Biochemist: The target is a DUF7674 domain-containing protein from Actinomycetes.

Target sequence: MQLVSDLVTRIPEFRRTYETHVFHQGGVLPHVFFWDVVQDTVRSFLGEAPDAADWRRTLDFLEEQSARGVLGIDEVIVTSFLGDLPSPQEPGHAIVEQLGPVMAAKFVRIRPLG

Starting minibinder: SLEEQIEFNKRVIKTLSEELEVVESAREEYRKLNYSDFSEEDAKEIEKVKKIIEEKYEVIKRRRERYEKALEELLKLQ

Structure prediction before any mutation:
């Protein structure tokens, strides 16, 4: 899946997470891998993971990818990143306010109550 | 549109099911390992990996259930 390889290429801080994922799963499973992406991004946003990828860079990359309108890419971003962002009652929900316009519109469609 | 939403949910469920099969296979491969074949240090690492795989299995399974339930609700609107 080019989405995952492109992410790791652009944001090398995901390389160890990627290598661990491939070792554990025997290959790349984008929906599974994006659970790690969500967790790392939210922890970075909360200032809890200084060695993780910077959440701003991750959101910028995903906004660019989401804007391409490629179905396979969009399915992963919508279901396995946007859909798994913290609920309003969870720490880090405020990251939703930092989504770019393309992802924000998609987020509102799948989670209209936040 | 309603039809587009239904199709999206069906595709996501299919893709999550495919990934779940691979996670299940990895899960079974780790369950087969005999800890007596490994040093105490290696056995601890294997146990950590098993727990990670179990957690990811449960995350994907619950995500698929969410989309299955969403699809059921969408089909009621037809």
């Amino acid at each position: 899946m080019q989405l995952v390889s492109d992410l790791v290429t652009r944001i090398p801080e995901f390389r160890r997470t990627y290598e661990t994922h491939v070792f554990h799963q025997g290959g790349v499973l984008p929906h599974v891998f994006f659970w790690d992406v969500v967790q790392d991004t939210v922890r970075s946003f909360l200032g809890e993971a200084p060695d993780a990828a910077d959440w701003r860079r991750t959101l910028d990359f995903l906004e660019e990818q989401s804007a391409r309108g490629v179905l396979g890419i969009d399915e992963v971003i919508v279901t396995s990143f946007l859909g798994d962002l913290p609920s309003p009652q969870e720490p880090g929900h405020a990251i939703v306010e930092q989504l770019g316009p393309v992802m924000a519109a998609k987020f509102v469609r799948i989670r209209p109550l936040g | 549109s309603l039809e587009e939403q239904i199709e999206f949910n069906k595709r996501v469920i299919k893709t999550l099911s495919e990934e779940l099969e691979v996670v299940e296979s990895a899960r079974e491969e780790y369950r087969k390992l005999n800890y007596s074949d490994f040093s105490e240090e290696d056995a601890k690492e294997i146990e950590k990996v098993k727990k990670i795989i179990e957690e990811k299995y449960e995350v994907i399974k619950r995500r698929r259930e969410r989309y299955e339930k969403a699809l059921e609700e969408l089909l009621k609107l037809q």

Every structure here is predicted, and every binding outcome is inferred from those predictions rather than measured.

What happens in the first trial, with leucine in place of the binder's Arg63?

Structural biologist: The design is less likely to bind, by the model. Arg63, on the binder's second helix, forms a salt bridge with target Asp84 and hydrogen bonds to target Ser80 and the His31 backbone. Leucine's short hydrocarbon side chain can do neither, and it only grazes target Thr79, Ser80 and Asp84. Losing those polar links probably explains the drop. The starting design remains the current lead.

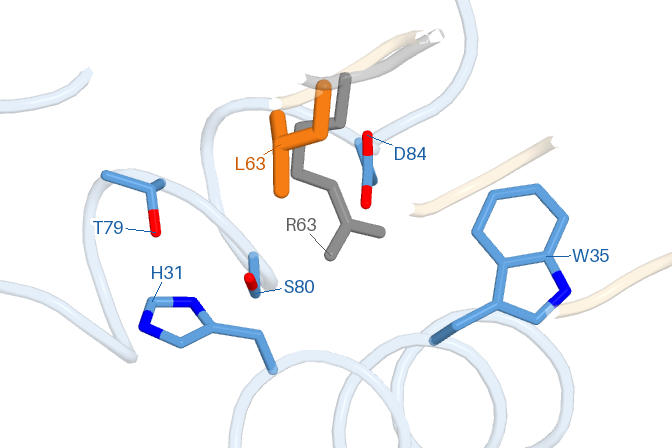
Leucine (orange) in place of binder Arg63 (gray), with target His31, Thr79, Ser80 and Asp84 in blue. Only one of the repeated predictions is pictured each time, with dashes for its possible hydrogen bonds; the text goes by what most predictions agree on, which may be fewer bonds.

Biochemist: What about arginine in place of Glu19, aspartate in place of Val49, phenylalanine in place of Ile52 and tryptophan in place of Arg63?

Structural biologist: Binding becomes far less likely, by the model, so none is kept. In the current lead, Glu19 on the first helix hydrogen bonds to the backbone of target His31 and Val32, while Val49 and Ile52 on the second rest against target His24. The variant has no reliable placement, so its contacts are unknown. Replacing both Glu19 and Arg63 plausibly removes important polar anchors, but this trial cannot apportion blame.

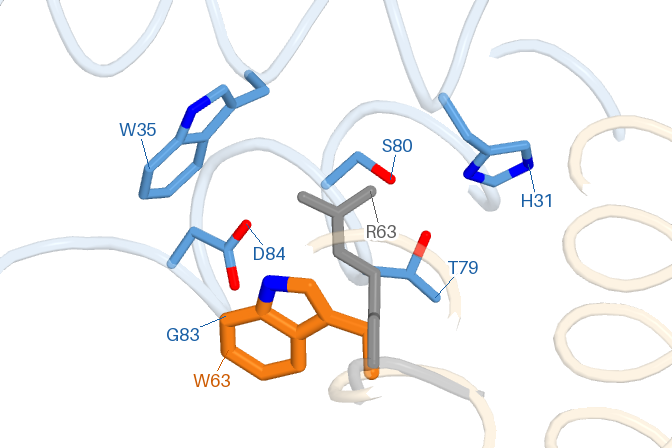
Tryptophan in place of Arg63, overlaid on the earlier design's pose, near target His31, Trp35, Ser80 and Asp84.

Biochemist: And arginine in place of Glu19, valine in place of Ile53, phenylalanine in place of Arg63 and leucine in place of Arg66?

Structural biologist: This variant is also far less likely to bind, by the model, and is dropped. Binder Ile53 only brushes target His24 and Gln25, but Arg63 and Arg66 both pair with target Asp84. Their hydrophobic replacements cannot balance that charge, and Glu19's carboxylate goes too. Any of these losses could explain why the prediction finds no convincing arrangement.

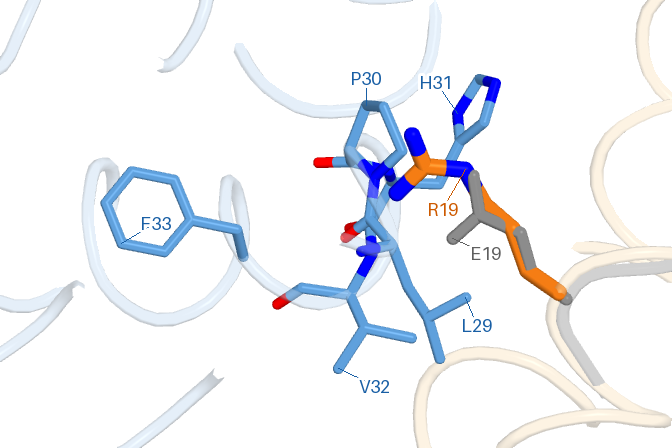
Arginine in place of Glu19, superimposed on the earlier design's pose, beside target Leu29, Pro30, His31 and Val32.

Biochemist: How does phenylalanine in place of Leu16 fare?

Structural biologist: By the model, it makes the design more likely to bind. Both side chains reach from the first helix to lie against target His31. An aromatic ring may fit the histidine better, though the unchanged partner leaves the reason uncertain. Phe16 enters the current lead.

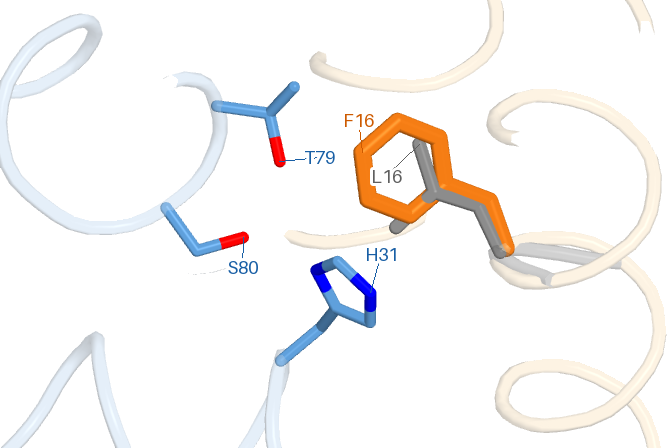
Phenylalanine in place of Leu16, with target His31, Thr79 and Ser80.

Biochemist: What does lysine in place of Arg63 do?

Structural biologist: The model rates it more likely to bind, and Lys63 is carried forward. Lysine keeps the salt bridge to target Asp84 and hydrogen bonds to the backbone of target Thr79, replacing arginine's bonds to His31 and Ser80. Elsewhere, binder Val12 loses contact with target Thr79, and binder Ile60 with target His31. A slimmer positive side chain may suit this site, but the contacts alone don't explain the gain.

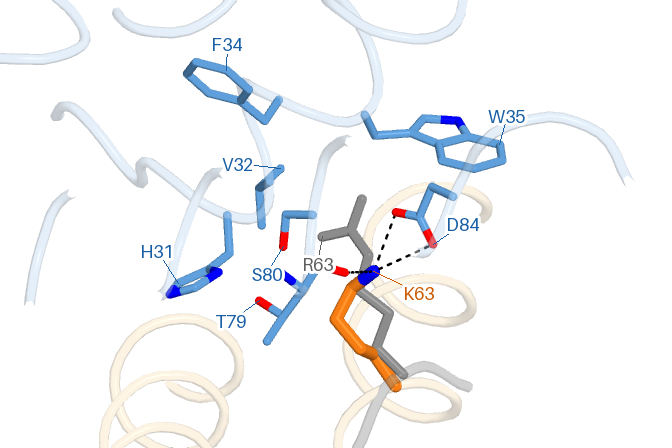
Lysine in place of Arg63, among target His31, Thr79, Ser80 and Asp84.

Biochemist: Suppose the only substitution is arginine in place of Glu19?

Structural biologist: That design is far less likely to bind, by the model, so Glu19 stays. Glutamate nestles against target Leu29, Pro30 and His31, and can accept hydrogen bonds from the backbone amides of His31 and Val32. Arginine is a larger, positive donor, apparently unsuited to that role, and no dependable complex emerges. This substitution could by itself account for both earlier combined losses.

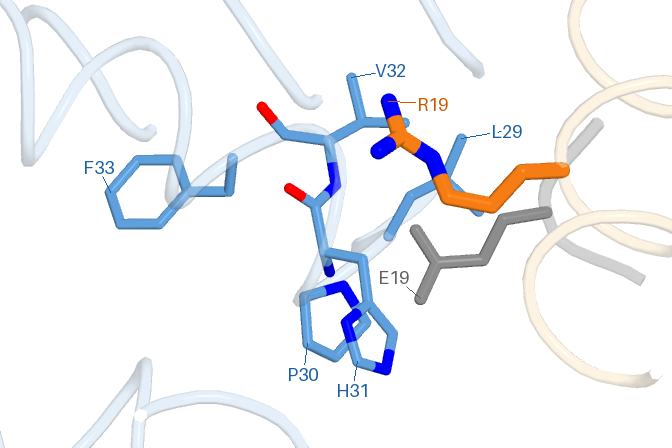
Arginine in place of Glu19, laid onto the earlier design's pose, with target Leu29 through Phe33.

Biochemist: What comes of tyrosine in place of Phe8, glutamine in place of Glu55, glutamate in place of Ile60 and proline in place of Lys63?

Structural biologist: The modelled chance of binding falls sharply, and the current lead stands. There, binder Phe8 lies against target Glu75 and Thr79, binder Glu55 hydrogen bonds to target Trp35, and binder Ile60 touches target Val32. The variant cannot be placed with confidence. Proline removes the charge facing target Asp84 and may disrupt the second helix, while Glu60 would bring charge to a hydrophobic contact. Neither effect is isolated.

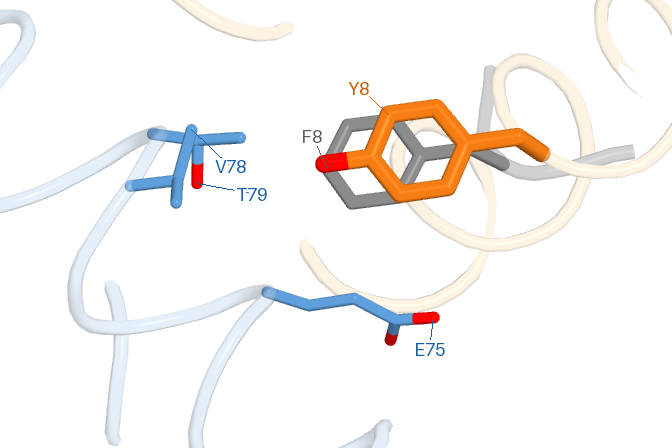
Tyrosine in place of Phe8, overlaid on the earlier design's pose, near target Glu75, Val78 and Thr79.

Biochemist: How about isoleucine in place of Val12, tyrosine in place of Phe16, alanine in place of Val23 and glutamate in place of Lys56?

Structural biologist: Together they make binding less likely, by the model, and are discarded. Binder Lys56 lies across target Val32 and Trp35 and forms a salt bridge with Asp36. Glu56 keeps the Val32 contact and hydrogen bonds to target Gln25, but puts negative charge near Asp36. That repulsion is a plausible cause, though other things shift too. Binder position 12 switches from target Glu75 to Thr79, Tyr16 keeps target His31 and hydrogen bonds to Thr79, and position 23 stays peripheral. Binder Phe8 and Thr15 also lose their contacts with target Glu75 and His31, respectively.

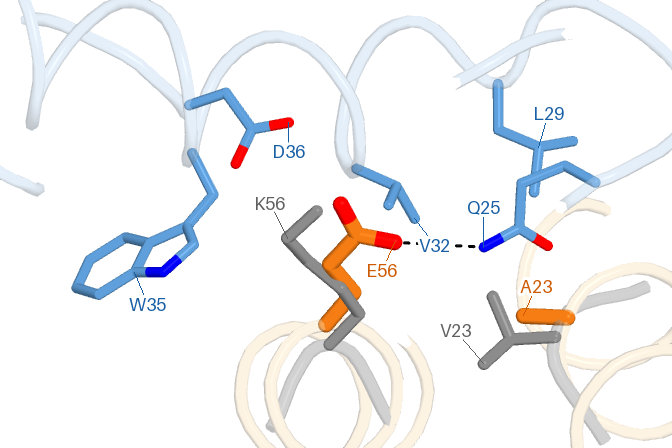
Glutamate in place of Lys56 and alanine in place of Val23, with target Gln25, Leu29, Val32, Trp35 and Asp36.

Biochemist: And lysine in place of Arg11, isoleucine in place of Val49, phenylalanine in place of Lys56 and leucine in place of Val59?

Structural biologist: By the model, this combination is far less likely to bind, and it is set aside. In the current lead, Arg11 touches target Leu71 and pairs with Glu75, while Val49 meets target His24 and Val59 meets target Trp35. The new contacts are too uncertain to read. Phe56 cannot form a salt bridge with target Asp36, which may matter, but the other substitutions could contribute.

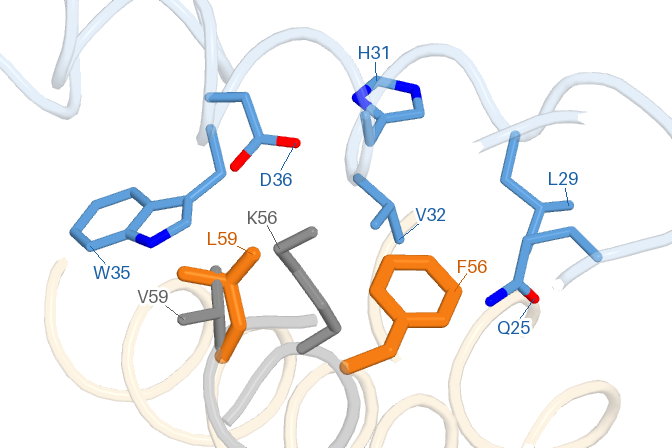
Phenylalanine in place of Lys56 and leucine in place of Val59, near target Val32, Trp35 and Asp36.

Biochemist: What does isoleucine in place of Val12 do alone?

Structural biologist: It leaves the design about as likely to bind, by the model. The larger side chain keeps target Glu75 and also reaches Thr79. Binder Lys63 gains packing against target Asp84, while binder Thr15 loses target His31. These shifts seem to offer no net benefit, and Val12 stays.

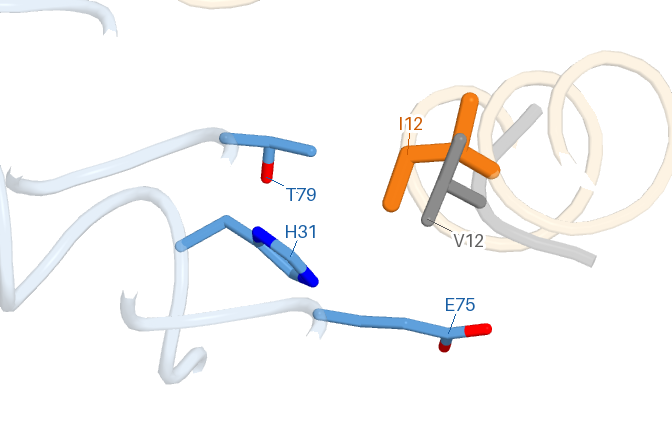
Isoleucine in place of Val12, with target His31, Glu75 and Thr79.

Biochemist: And isoleucine in place of Val49 alone?

Structural biologist: The predicted likelihood of binding is essentially unchanged. Either branched hydrophobic side chain rests on target His24, so the extra carbon appears to add little. The current lead keeps Val49.

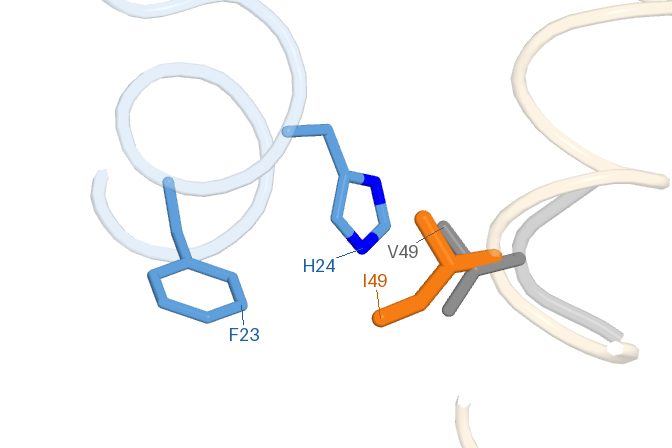
Isoleucine in place of Val49, beside target Phe23 and His24.

Biochemist: What about valine in place of Ile13, alanine in place of Thr15, lysine in place of Ala26 and isoleucine in place of Val49?

Structural biologist: This design is more likely to bind, by the model, and becomes the current lead with all four substitutions. Binder Ala26 hardly reaches the target, whereas the longer Lys26 lies against target Gln25. Ala15 gives up most of threonine's contact with target His31, position 13 has no consistent target contact either way, and Ile49 still meets target His24. The Gln25 contact may help, but Lys26 is not tested alone.

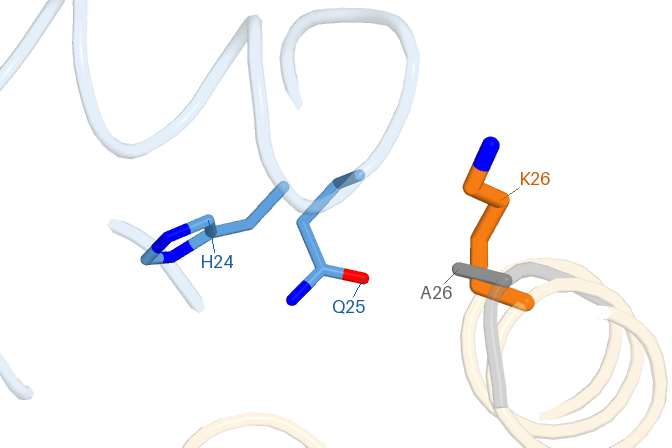
Lysine in place of Ala26, near target His24 and Gln25.

Biochemist: What happens with aspartate in place of Asn34?

Structural biologist: Binding is about equally likely, by the model. This position sits in a binder loop, and neither residue keeps a contact with the target, which probably explains why the added charge matters little. Asn34 is retained.

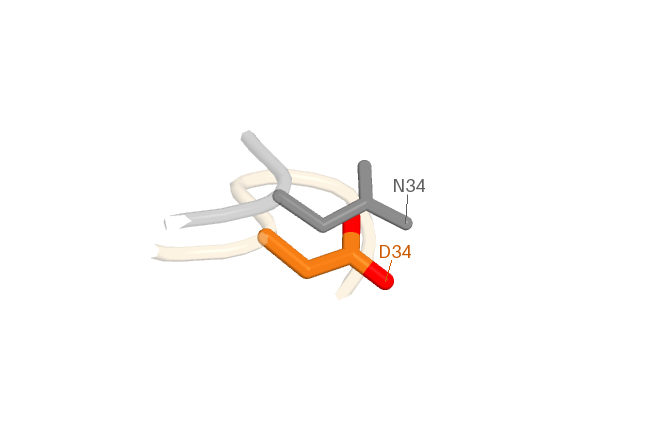
Aspartate in place of Asn34, with no target residue close enough to draw.

Biochemist: And threonine in place of Lys63?

Structural biologist: The model makes that design far less likely to bind, so Lys63 remains. In the current lead, lysine hydrogen bonds to target Ser80 and forms the salt bridge with Asp84. Short, neutral threonine scarcely reaches Asp84. Binder Glu55 and Lys56 also lose their contacts with target Trp35, although binder Val12 gains target Thr79. Together with the leucine result, this suggests that position 63 needs reach and positive charge.

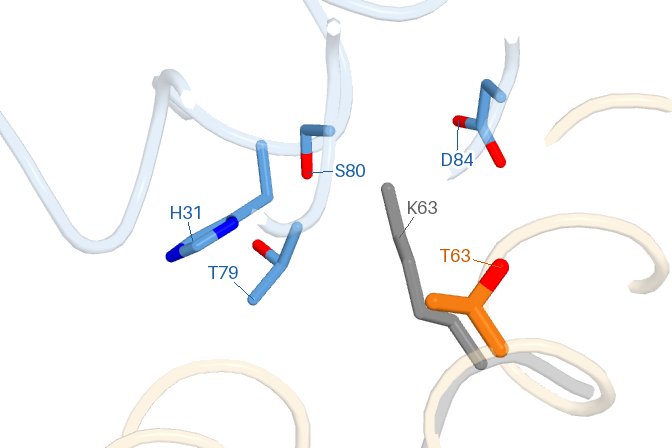
Threonine in place of Lys63, with target His31, Thr79, Ser80 and Asp84.

Biochemist: What about leucine in place of Phe16, restoring the starting residue?

Structural biologist: The modelled chance of binding hardly moves, and Phe16 stays. Leucine keeps target His31 but loses Thr79, while binder Val12 picks up Thr79 and binder Ile60 picks up His31. Those contacts may compensate, so phenylalanine's earlier advantage seems to depend on the surrounding sequence.

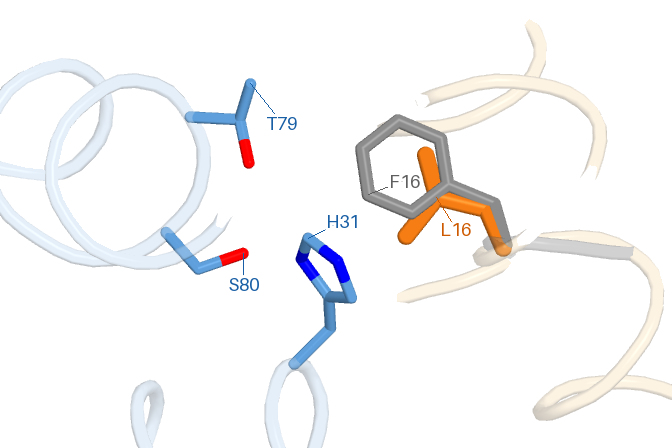
Leucine in place of Phe16, near target His31, Thr79 and Ser80.

Biochemist: How does methionine in place of Glu19 fare?

Structural biologist: It is far less likely to bind, by the model, and is not kept. Methionine has roughly glutamate's reach but lacks the carboxylate that engages the backbone of target His31 and Val32. No trustworthy placement emerges, suggesting that filling the space is not enough.

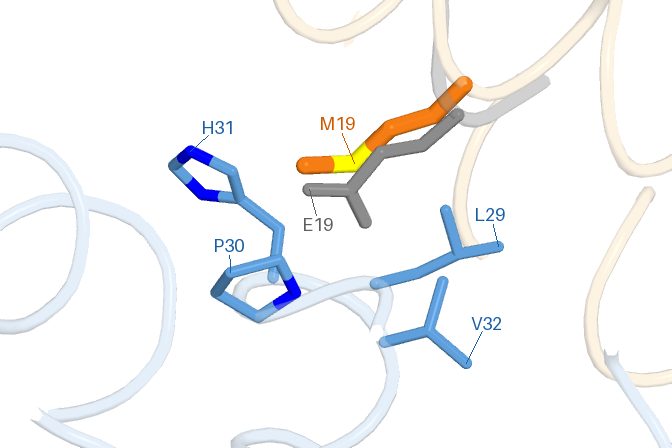
Methionine in place of Glu19, with target Leu29, Pro30, His31 and Val32.

Biochemist: And serine in place of Glu19?

Structural biologist: Here too, binding is far less likely, by the model. Serine can hydrogen bond, but it seems too short: it only skims target Leu29, His31 and Val32, and the backbone bonds disappear. Binder Val12 and Ile60 gain contacts with target Thr79 and His31, respectively, without making up the loss. Glu19 stays.

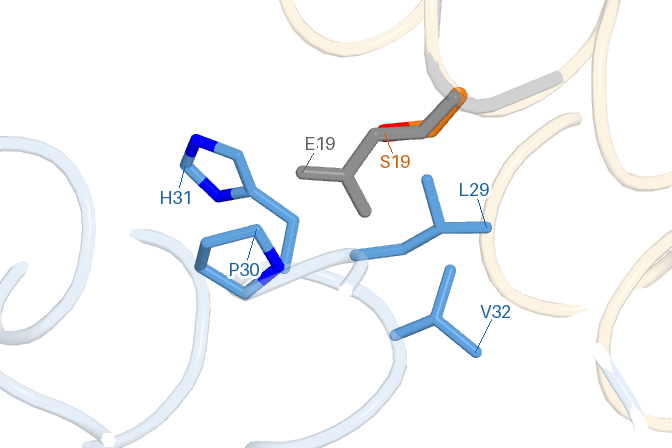
Serine in place of Glu19, beside target Leu29, Pro30, His31 and Val32.

Biochemist: Which design is best overall?

Structural biologist: The current lead, which is far more likely to bind than the starting design, by the model. It carries Val13, Ala15, Phe16, Lys26, Ile49 and Lys63.

Final sequence: SLEEQIEFNKRVVKAFSEELEVVESKREEYRKLNYSDFSEEDAKEIEKIKKIIEEKYEVIKRKRERYEKALEELLKLQ

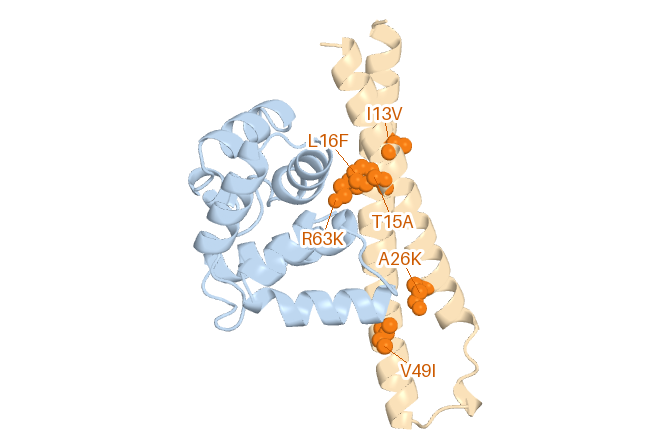
The final complex, with the target pale blue, the binder pale orange and side chains that differ from the start as orange spheres.

Biochemist: So what does this target want from a binder?

Structural biologist: The predictions favor two polar anchors. One is glutamate at binder position 19, reaching the backbone of target His31 and Val32. The other is a long, positive side chain at 63 facing target Asp84, with lysine preferred to arginine. Keeping binder Lys56 opposite target Asp36 also looks useful, though that evidence comes from combined substitutions.

Around these, binder Phe8 and Tyr67 cover target Thr79, binder Arg11 pairs with target Glu75, and binder Val59 and Ile60 meet target Trp35 and Val32, respectively, though none is tested alone. The predictions allow some hydrophobic latitude: valine or isoleucine at 12 and 49, and, in the final design, phenylalanine or leucine at 16. They disfavor arginine, methionine or serine at 19, uncharged replacements at 63 and, more tentatively, negative charge beside target Asp36.